Student: A proline, the first of a consecutive pair, sits in a loop near the end of our target, a response regulator receiver domain from Rhodoferax. What would a nanobody need to recognize that region?

The target sequence is MKANSFKSDLIDILVVDDVPDAAESLAMLLEIDGYSVRMAFSAQDALDAIETSTPLCVLLDIAMPGMDGLDLARHLRAKFGDDVILVAVTGSSTLDPRVNAAFALVDHHFVKPVLASDIQKLFPPQRT

The starting nanobody is EVKLVESGGGLVQPGGSLRLSCAASGSISSFRDMGWYRQTPGKQRDLVADIFKGGITLYGDSVKGRFTISRDNTKNTVYLQMNSLKPEDTAVYYCYGLERFSPEYWGQGTQVTVSS

Modelled complex:
Amino acid sequence: MKANSFKSDLIDILVVDDVPDAAESLAMLLEIDGYSVRMAFSAQDALDAIETSTPLCVLLDIAMPGMDGLDLARHLRAKFGDDVILVAVTGSSTLDPRVNAAFALVDHHFVKPVLASDIQKLFPPQRT
Amino acid sequence: EVKLVESGGGLVQPGGSLRLSCAASGSISSFRDMGWYRQTPGKQRDLVADIFKGGITLYGDSVKGRFTISRDNTKNTVYLQMNSLKPEDTAVYYCYGLERFSPEYWGQGTQVTVSS
């Protein structure tokens, strides 16, 4: 039985996580719900992917080593404004100051592991 | 508080066209997405169309190719152009809008009736 999520060929999602297995797991979850998914394993790979084709939504890990996901979120907001939906994904629900700062920049926030129910919140439900 | 008011509903024959408007009492520039649901008696509201601030649109399967949603931030208005109308399109059409961190906003609805 198909989930109640809305599907469109125009829904392109970019998953950004420097741990490839984590990015692949999340991409698979999104693909099961019918989204078109690309992955990036660094902030630079994410910027290159977006230059190729601007996605509707970017899911990014705030705690990426070597580059603060917060800095990537700031860059995307400066360059694209609200033309891209930003979703923060973090390994903790604690009130880390970096996570709190990201809340001012992003449209949604999920704590790992990301669930199917979390994905359903990204877009309008088929029925309400 | 932003208020959404729908207009443009009415009676139309099969194959006809209508254009719905959803006027906001304030700026819609902060809305992540806006759109339309429709409801027939005894049923849940079904998604008709959605438009994101960046211009990406989503449509319900039954209206793809016949309906077009558009958004004019300078007029704080969202439009639904409905072509090739069918009796199955008969419903109350509700405008909605979602700001970045809630709340959801809903209009009061406008009746569309497609009948020969």
């Amino acid at each position: 039985m198909k989930a109640n999520s809305f599907k469109s060929d125009l829904i392109d999602i970019l998953v950004v996580d420097d741990v490839p297995d984590a990015a692949e797991s999340l991409a698979m979850l999104l693909e099961i719900d019918g989204y078109s998914v690309r992955m990036a394993f660094s902030a630079q790979d994410a910027l290159d992917a977006i230059e190729t084709s601007t996605p509707l939504c970017v899911l990014l890990d705030i705690a990426m080593p070597g580059m603060d996901g917060l800095d990537l979120a700031r860059h995307l907001r400066a360059k694209f404004g609200d033309d891209v939906i930003l979703v923060a994904v973090t390994g903790s629900s604690t009130l880390d100051p970096r996570v709190n700062a990201a809340f001012a920049l992003v449209d949604h926030h999920f704590v790992k592991p990301v669930l199917a129910s979390d994905i359903q919140k990204l877009f309008p439900p088929q029925r309400t | 508080e932003v208020k959404l008011v729908e207009s443009g509903g009415g009676l139309v024959q099969p194959g006809g066209s209508l254009r719905l408007s959803c006027a906001a009492s304030g700026s819609i520039s902060s809305f992540r997405d806006m759109g339309w649901y429709r409801q027939t008696p005894g049923k849940q509201r079904d998604l008709v169309a959605d438009i994101f601030k960046g211009g990406i649109t989503l449509y319900g399967d039954s209206v793809k190719g016949r309906f077009t949603i558009s958004r004019d931030n300078t007029k704080n208005t969202v439009y639904l152009q409905m072509n090739s109308l069918k009796p199955e399109d008969t419903a109350v059409y509700y405008c909605y809008g979602l700001e970045r961190f809630s709340p959801e906003y809903w209009g009061q609805g406008t009746q569309v009736t497609v009948s020969s």

Tutor: Every structure and binding effect we discuss is computed, not measured. Residues are numbered sequentially along each chain, without antibody numbering. Replacements are always in the binder, and each mutant is built on and compared with the incumbent, the best design so far. The starting nanobody has no reliable modelled pose.

Student: Can Y96->L be regarded as beneficial for engaging the target?

Tutor: No, it is predicted to be detrimental. Leucine replaces an aromatic ring at the base of CDR3, but neither version docks convincingly, so contacts cannot explain why.

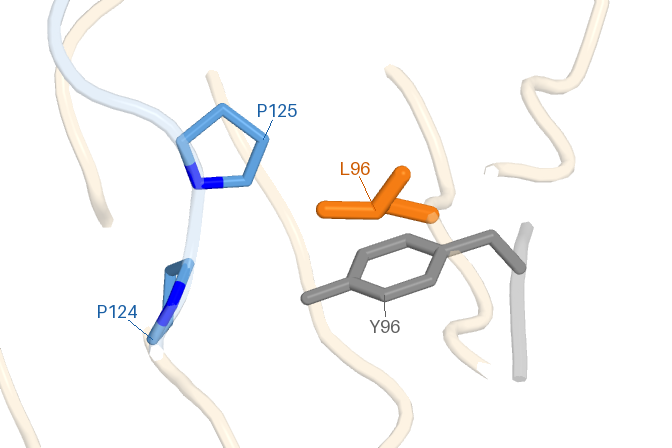
Y96->L near target P124 and P125, with the old side chain gray, the new one orange and target residues blue. Only one of the repeated predictions is pictured each time, with dashes for its possible hydrogen bonds; the text goes by what most predictions agree on, which may be fewer bonds.

Student: Could L58->M + R100->N give a tighter hold?

Tutor: No, the predicted hold is looser. CDR2 gains a more flexible side chain and CDR3 loses a positive charge, while the pose stays uncertain.

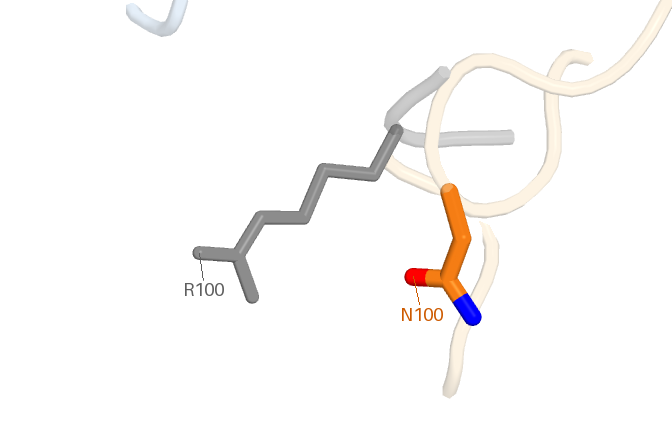
R100->N, with no target residue close enough to draw.

Student: Does F52->R + K53->Y + L58->V + Y96->H make a weaker binder?

Tutor: Yes, weaker in the prediction. Charges and rings are rearranged across CDR2 and CDR3, with no dependable pose to help apportion blame.

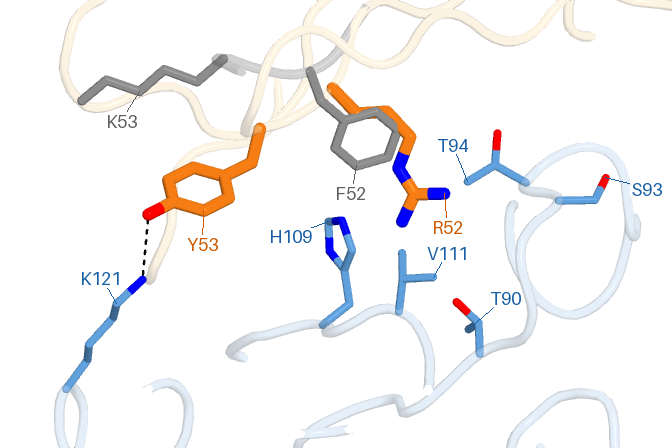
F52->R and K53->Y near target H109, V111 and K121.

Student: Is Y96->P beneficial?

Tutor: No, it is computed to be detrimental, and docking remains unresolved. Since leucine also fared worse here, the tyrosine may support the nanobody's own structure.

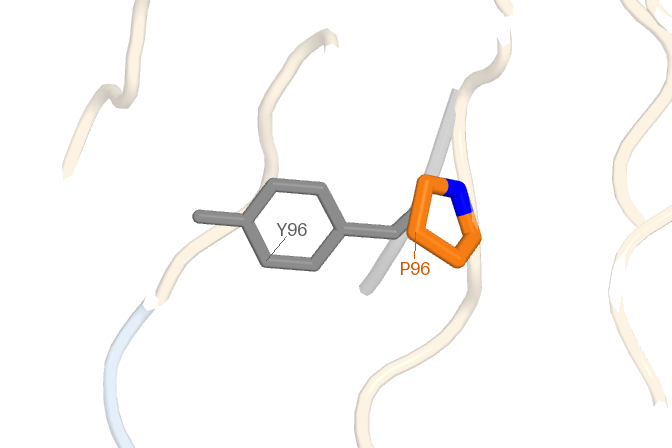
Y96->P, with no target residue within drawing range.

Student: Could P103->V tighten the hold?

Tutor: Yes, a tighter hold is predicted, and this becomes the incumbent. A pose emerges, although V103 makes no lasting contact with the target. Removing proline's backbone constraint may let CDR3 settle differently.

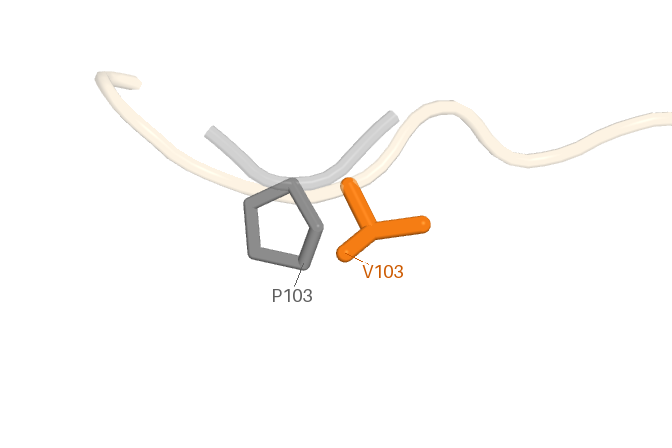
P103->V, with no target residue near enough to show.

Student: Would L58->K weaken binding?

Tutor: Yes, the modelled binding is far weaker. In the incumbent, this CDR2 leucine rests against target F6, I11 and P124. With lysine the pose becomes unreliable, plausibly because a charged tip suits that nonpolar patch poorly.

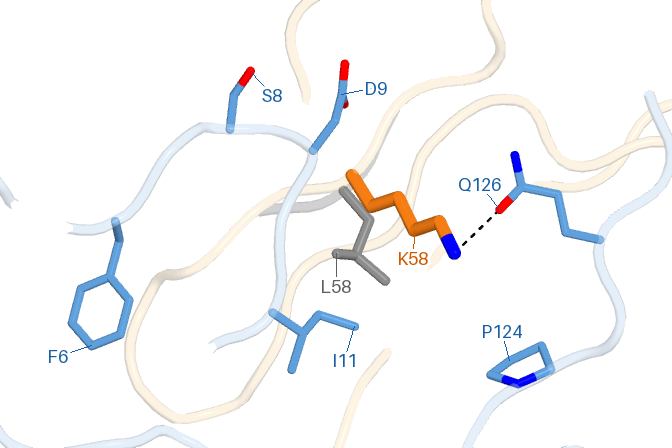
L58->K beside target F6, I11 and P124.

Student: Can I56->M be considered beneficial?

Tutor: No, the prediction is unfavorable. The binder's I56, in CDR2, nestles against target L10 and L56, and methionine leaves no trustworthy pose. Both are hydrophobic, so isoleucine's branched shape may matter.

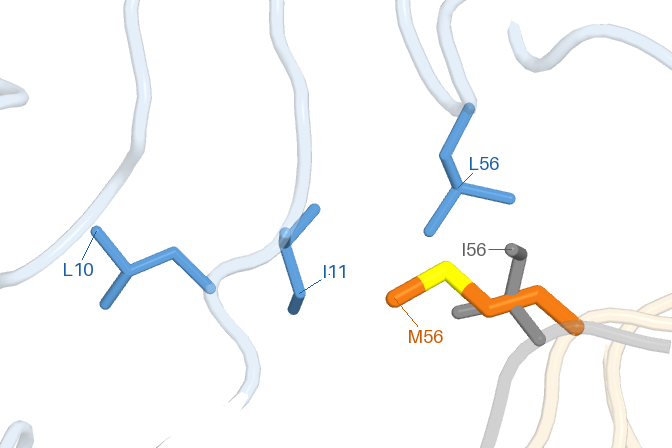
I56->M beside target L10, I11 and L56.

Student: Could R32->G give a firmer grip?

Tutor: No, the expected grip is much looser. This CDR1 arginine lies against target I85 and hydrogen-bonds to the backbone of target L122. Glycine offers neither the long stem nor the polar tip, which may be why docking becomes uncertain.

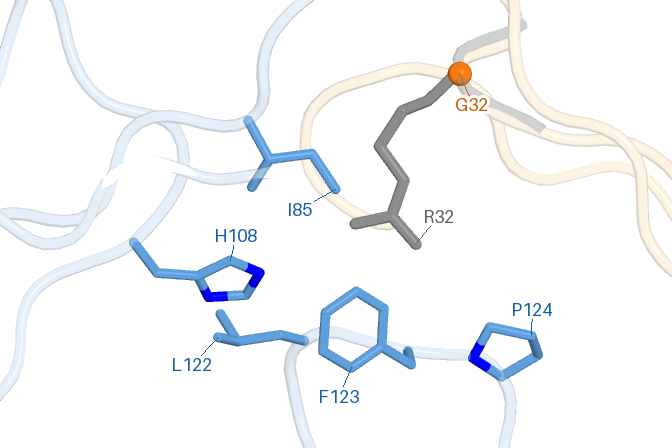
R32->G near target I85 and L122.

Student: Does Y59->M make the binder weaker?

Tutor: Not weaker, just about equivalent in the model, so the incumbent stays. Either side chain at this CDR2 position only grazes target F6. Binder L58 loses its contact with target P124, at no evident cost.

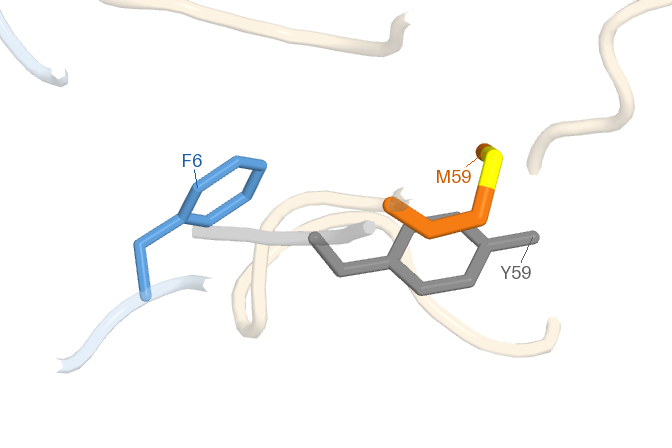
Y59->M beside target F6.

Student: Is D33->E + S102->L beneficial?

Tutor: No, the pair is predicted to be detrimental. D33 in CDR1 only brushes target P124, and S102 in CDR3 has no stable partner. Enlarging both leaves the pose in doubt, and their effects cannot be separated.

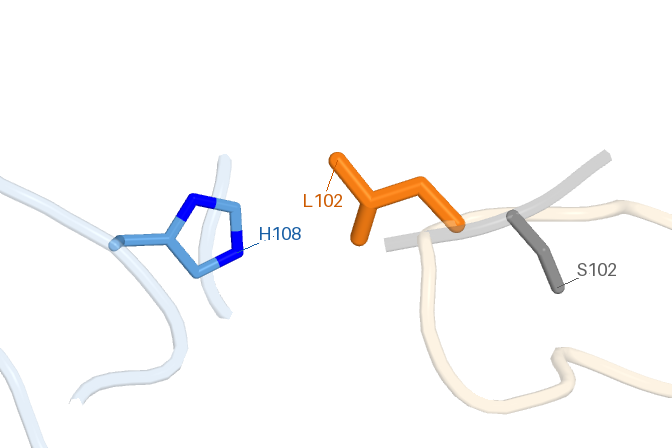
S102->L near target H108.

Student: Could F52->Y + G54->L + F101->K + S102->L tighten the hold?

Tutor: Yes, the predicted hold is far tighter, and all four enter the incumbent. In CDR2, glycine merely skimmed target D83, whereas leucine packs against target T54 and D83. Y52 keeps phenylalanine's contact with target L56 but not those with I85 and F123. In CDR3, L102 now meets target H108, while K101, like its predecessor, just grazes target V106 and D107.

Elsewhere, binder K53, L58 and R100 gain contacts with target D83, D9 and D82 respectively, and binder L47 leaves target P124. The leucines may fill space that the small residues left empty, but no single replacement can take the credit.

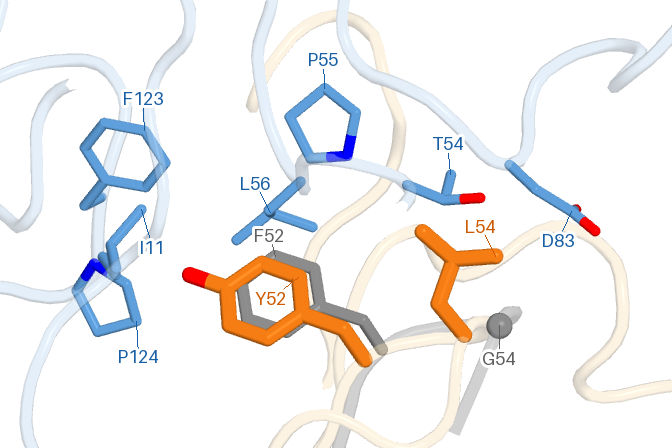
F52->Y and G54->L near target T54, L56, D83 and F123.

Student: Would Y52->N + I56->L + L58->F + Y59->Q weaken binding?

Tutor: Yes, greatly, by the prediction, and no credible pose remains. Binder Y52 and I56 sat against target L56, binder L58 against target D9 and I11, and binder Y59 lightly by target K7 and D9. Reshaping so much of CDR2 probably spoils its fit.

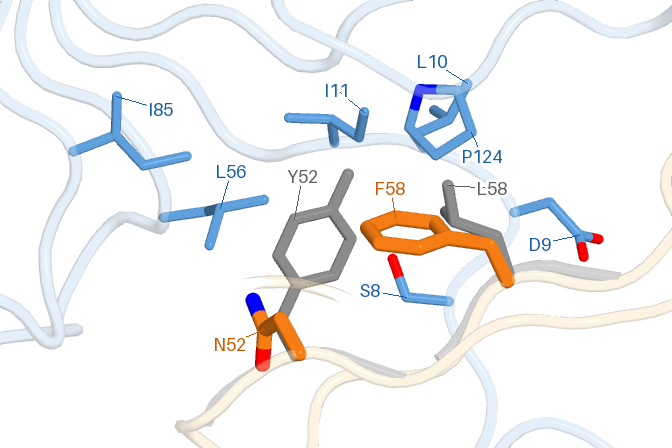
L58->F and Y52->N near target D9, I11 and L56.

Student: Can Y52->H + L102->F be called beneficial?

Tutor: No, it is computed to be strongly detrimental, with docking unresolved. A smaller, more polar ring replaces the one on target L56, and a bulkier group replaces the leucine on target H108. Either could be responsible.

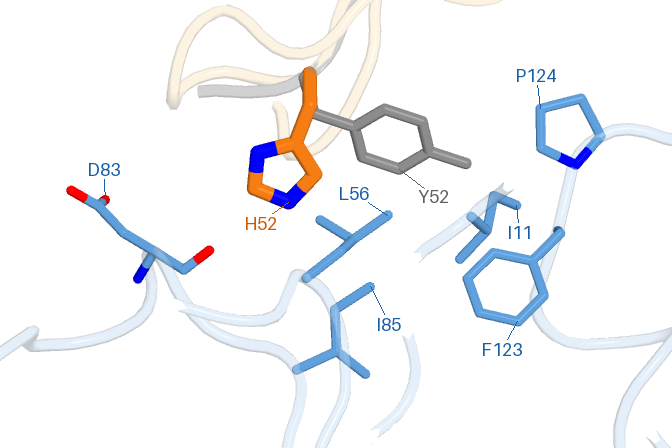
Y52->H near target L56, I85 and F123.

Student: Could T57->K + L98->K give a tighter hold?

Tutor: Yes, the modelled hold is tighter, and both are kept. T57 in CDR2 only skirted target S8 and D9; in a shifted pose, K57 hydrogen-bonds through its backbone to target D9, including that residue's main chain. Binder Y59's backbone now bonds to target S8, binder L54 reaches target L56, and binder I56 takes over from L58 against target D9.

Position 98 in CDR3 has no persistent contact before or after. The gain may reflect better backbone alignment more than added charge, though neither replacement is tested alone.

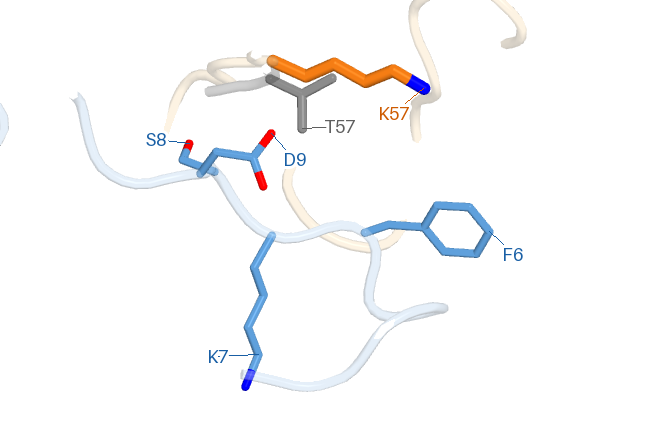
T57->K beside target K7, S8 and D9.

Student: Does S30->I make a weaker binder?

Tutor: Not weaker; stronger, in fact, as predicted, so it joins the incumbent. Neither residue at this CDR1 position steadily touches the target, suggesting an indirect effect. In the framework, Y37 gains a hydrogen bond to target P125's backbone and packs against target T128, while Q44 meets target R127. Binder Y52 gives up a contact with target F123.

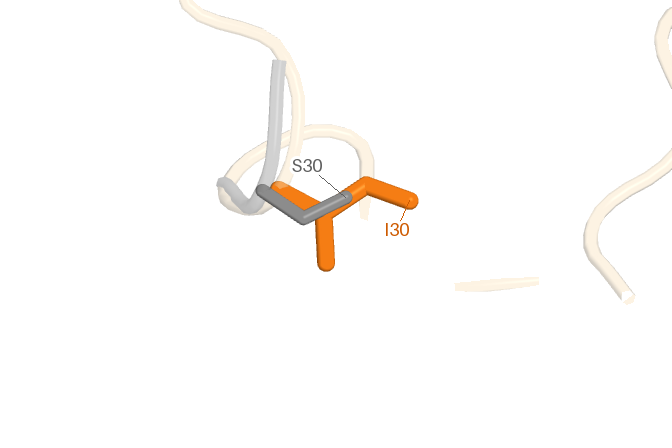
S30->I, with no target residue close enough to appear.

Student: Is R32->G + D50->E + L54->G + L58->M beneficial?

Tutor: No, it is expected to be very detrimental, and the pose is no longer dependable. The glycines remove side chains that met target I85, L122, L56 and D83. Binder D50 and L58, both against target P124, change too. R32->G was already costly alone, so the others' share is unclear.

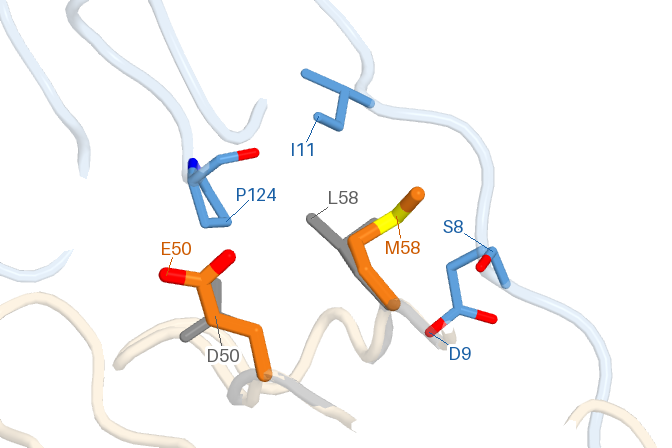
L58->M and D50->E near target I11 and P124.

Student: Could K53->L + I56->F + Y59->F + K101->G firm up the hold?

Tutor: No, the computed hold is far looser, with no convincing pose. Binder K53 formed a salt bridge with target D82, and binder K101 hydrogen-bonded to the backbone of target V106 and D107; the new side chains can do neither. Phenylalanine at 56 might also crowd target D9 and L56, while Y59, against target F6 and K7, loses its hydroxyl. The causes stay entangled.

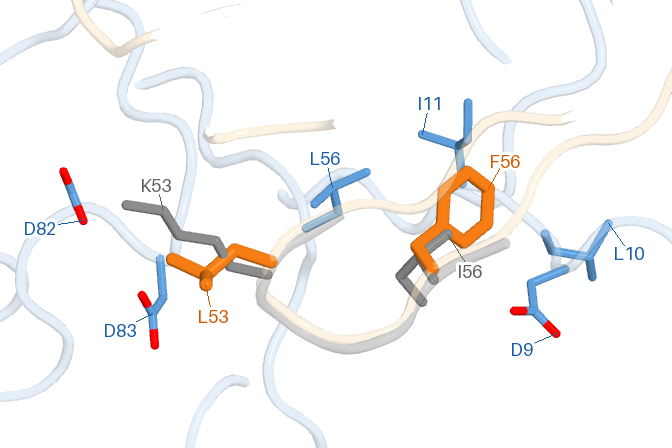
I56->F and K53->L near target D9, L56, D82 and D83.

Student: Would L58->K + R100->H weaken the binder?

Tutor: Yes, predicted binding is much weaker. The pose shifts, and K58 loses leucine's packing against target I11 and P124. Despite a like charge nearby in target R77, binder R100 made a salt bridge with target D107 and a backbone hydrogen bond to target H108. The shorter, mostly neutral histidine retains only packing against target D82, and binder K101 loses its bond to target D107. Still, L58->K was damaging alone, so histidine's cost is uncertain.

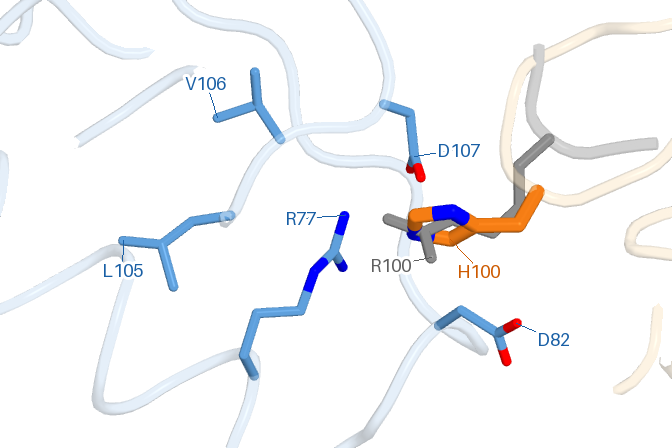
R100->H near target R77, D82 and D107.

Student: Which design is best overall?

Tutor: The incumbent carrying S30->I + F52->Y + G54->L + T57->K + L98->K + F101->K + S102->L + P103->V. It is predicted to bind far better than the start, with a confidently modelled interface.

Its sequence is EVKLVESGGGLVQPGGSLRLSCAASGSISIFRDMGWYRQTPGKQRDLVADIYKLGIKLYGDSVKGRFTISRDNTKNTVYLQMNSLKPEDTAVYYCYGKERKLVEYWGQGTQVTVSS

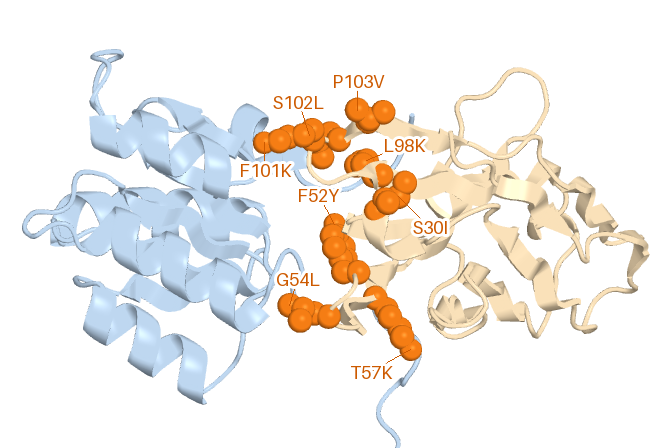
The final complex, with the target pale blue, the binder pale orange and side chains that differ from the start as orange spheres.

Student: So what does this target want from a binder?

Tutor: The predictions favor hydrophobic packing from CDR2: L58 against target I11 and P124, and Y52, L54 and I56 around target L56. They also favor a long hydrogen-bond donor at binder position 32, reaching past target I85 to L122. Single replacements support R32, I56 and L58 most directly.

Around that core, the model places positive binder side chains by target acids, K53 with D82 and R100 with D107, while binder K101 bonds to nearby target backbone and binder L102 covers target H108. Evidence for these comes from contacts and combined replacements. The binder's backbone at 57 and 59 engages target D9 and S8. Framework Y37, Q44 to L47 and W106 hold the target's tail, including a salt bridge from binder D46 to target R127.

Away from direct contact, the predictions favor isoleucine at 30, valine at 103 and, in the starting design, tyrosine at 96. They disfavor lysine at 58, glycine at 32, methionine at 56 and wholesale reshaping of CDR2 once it fits.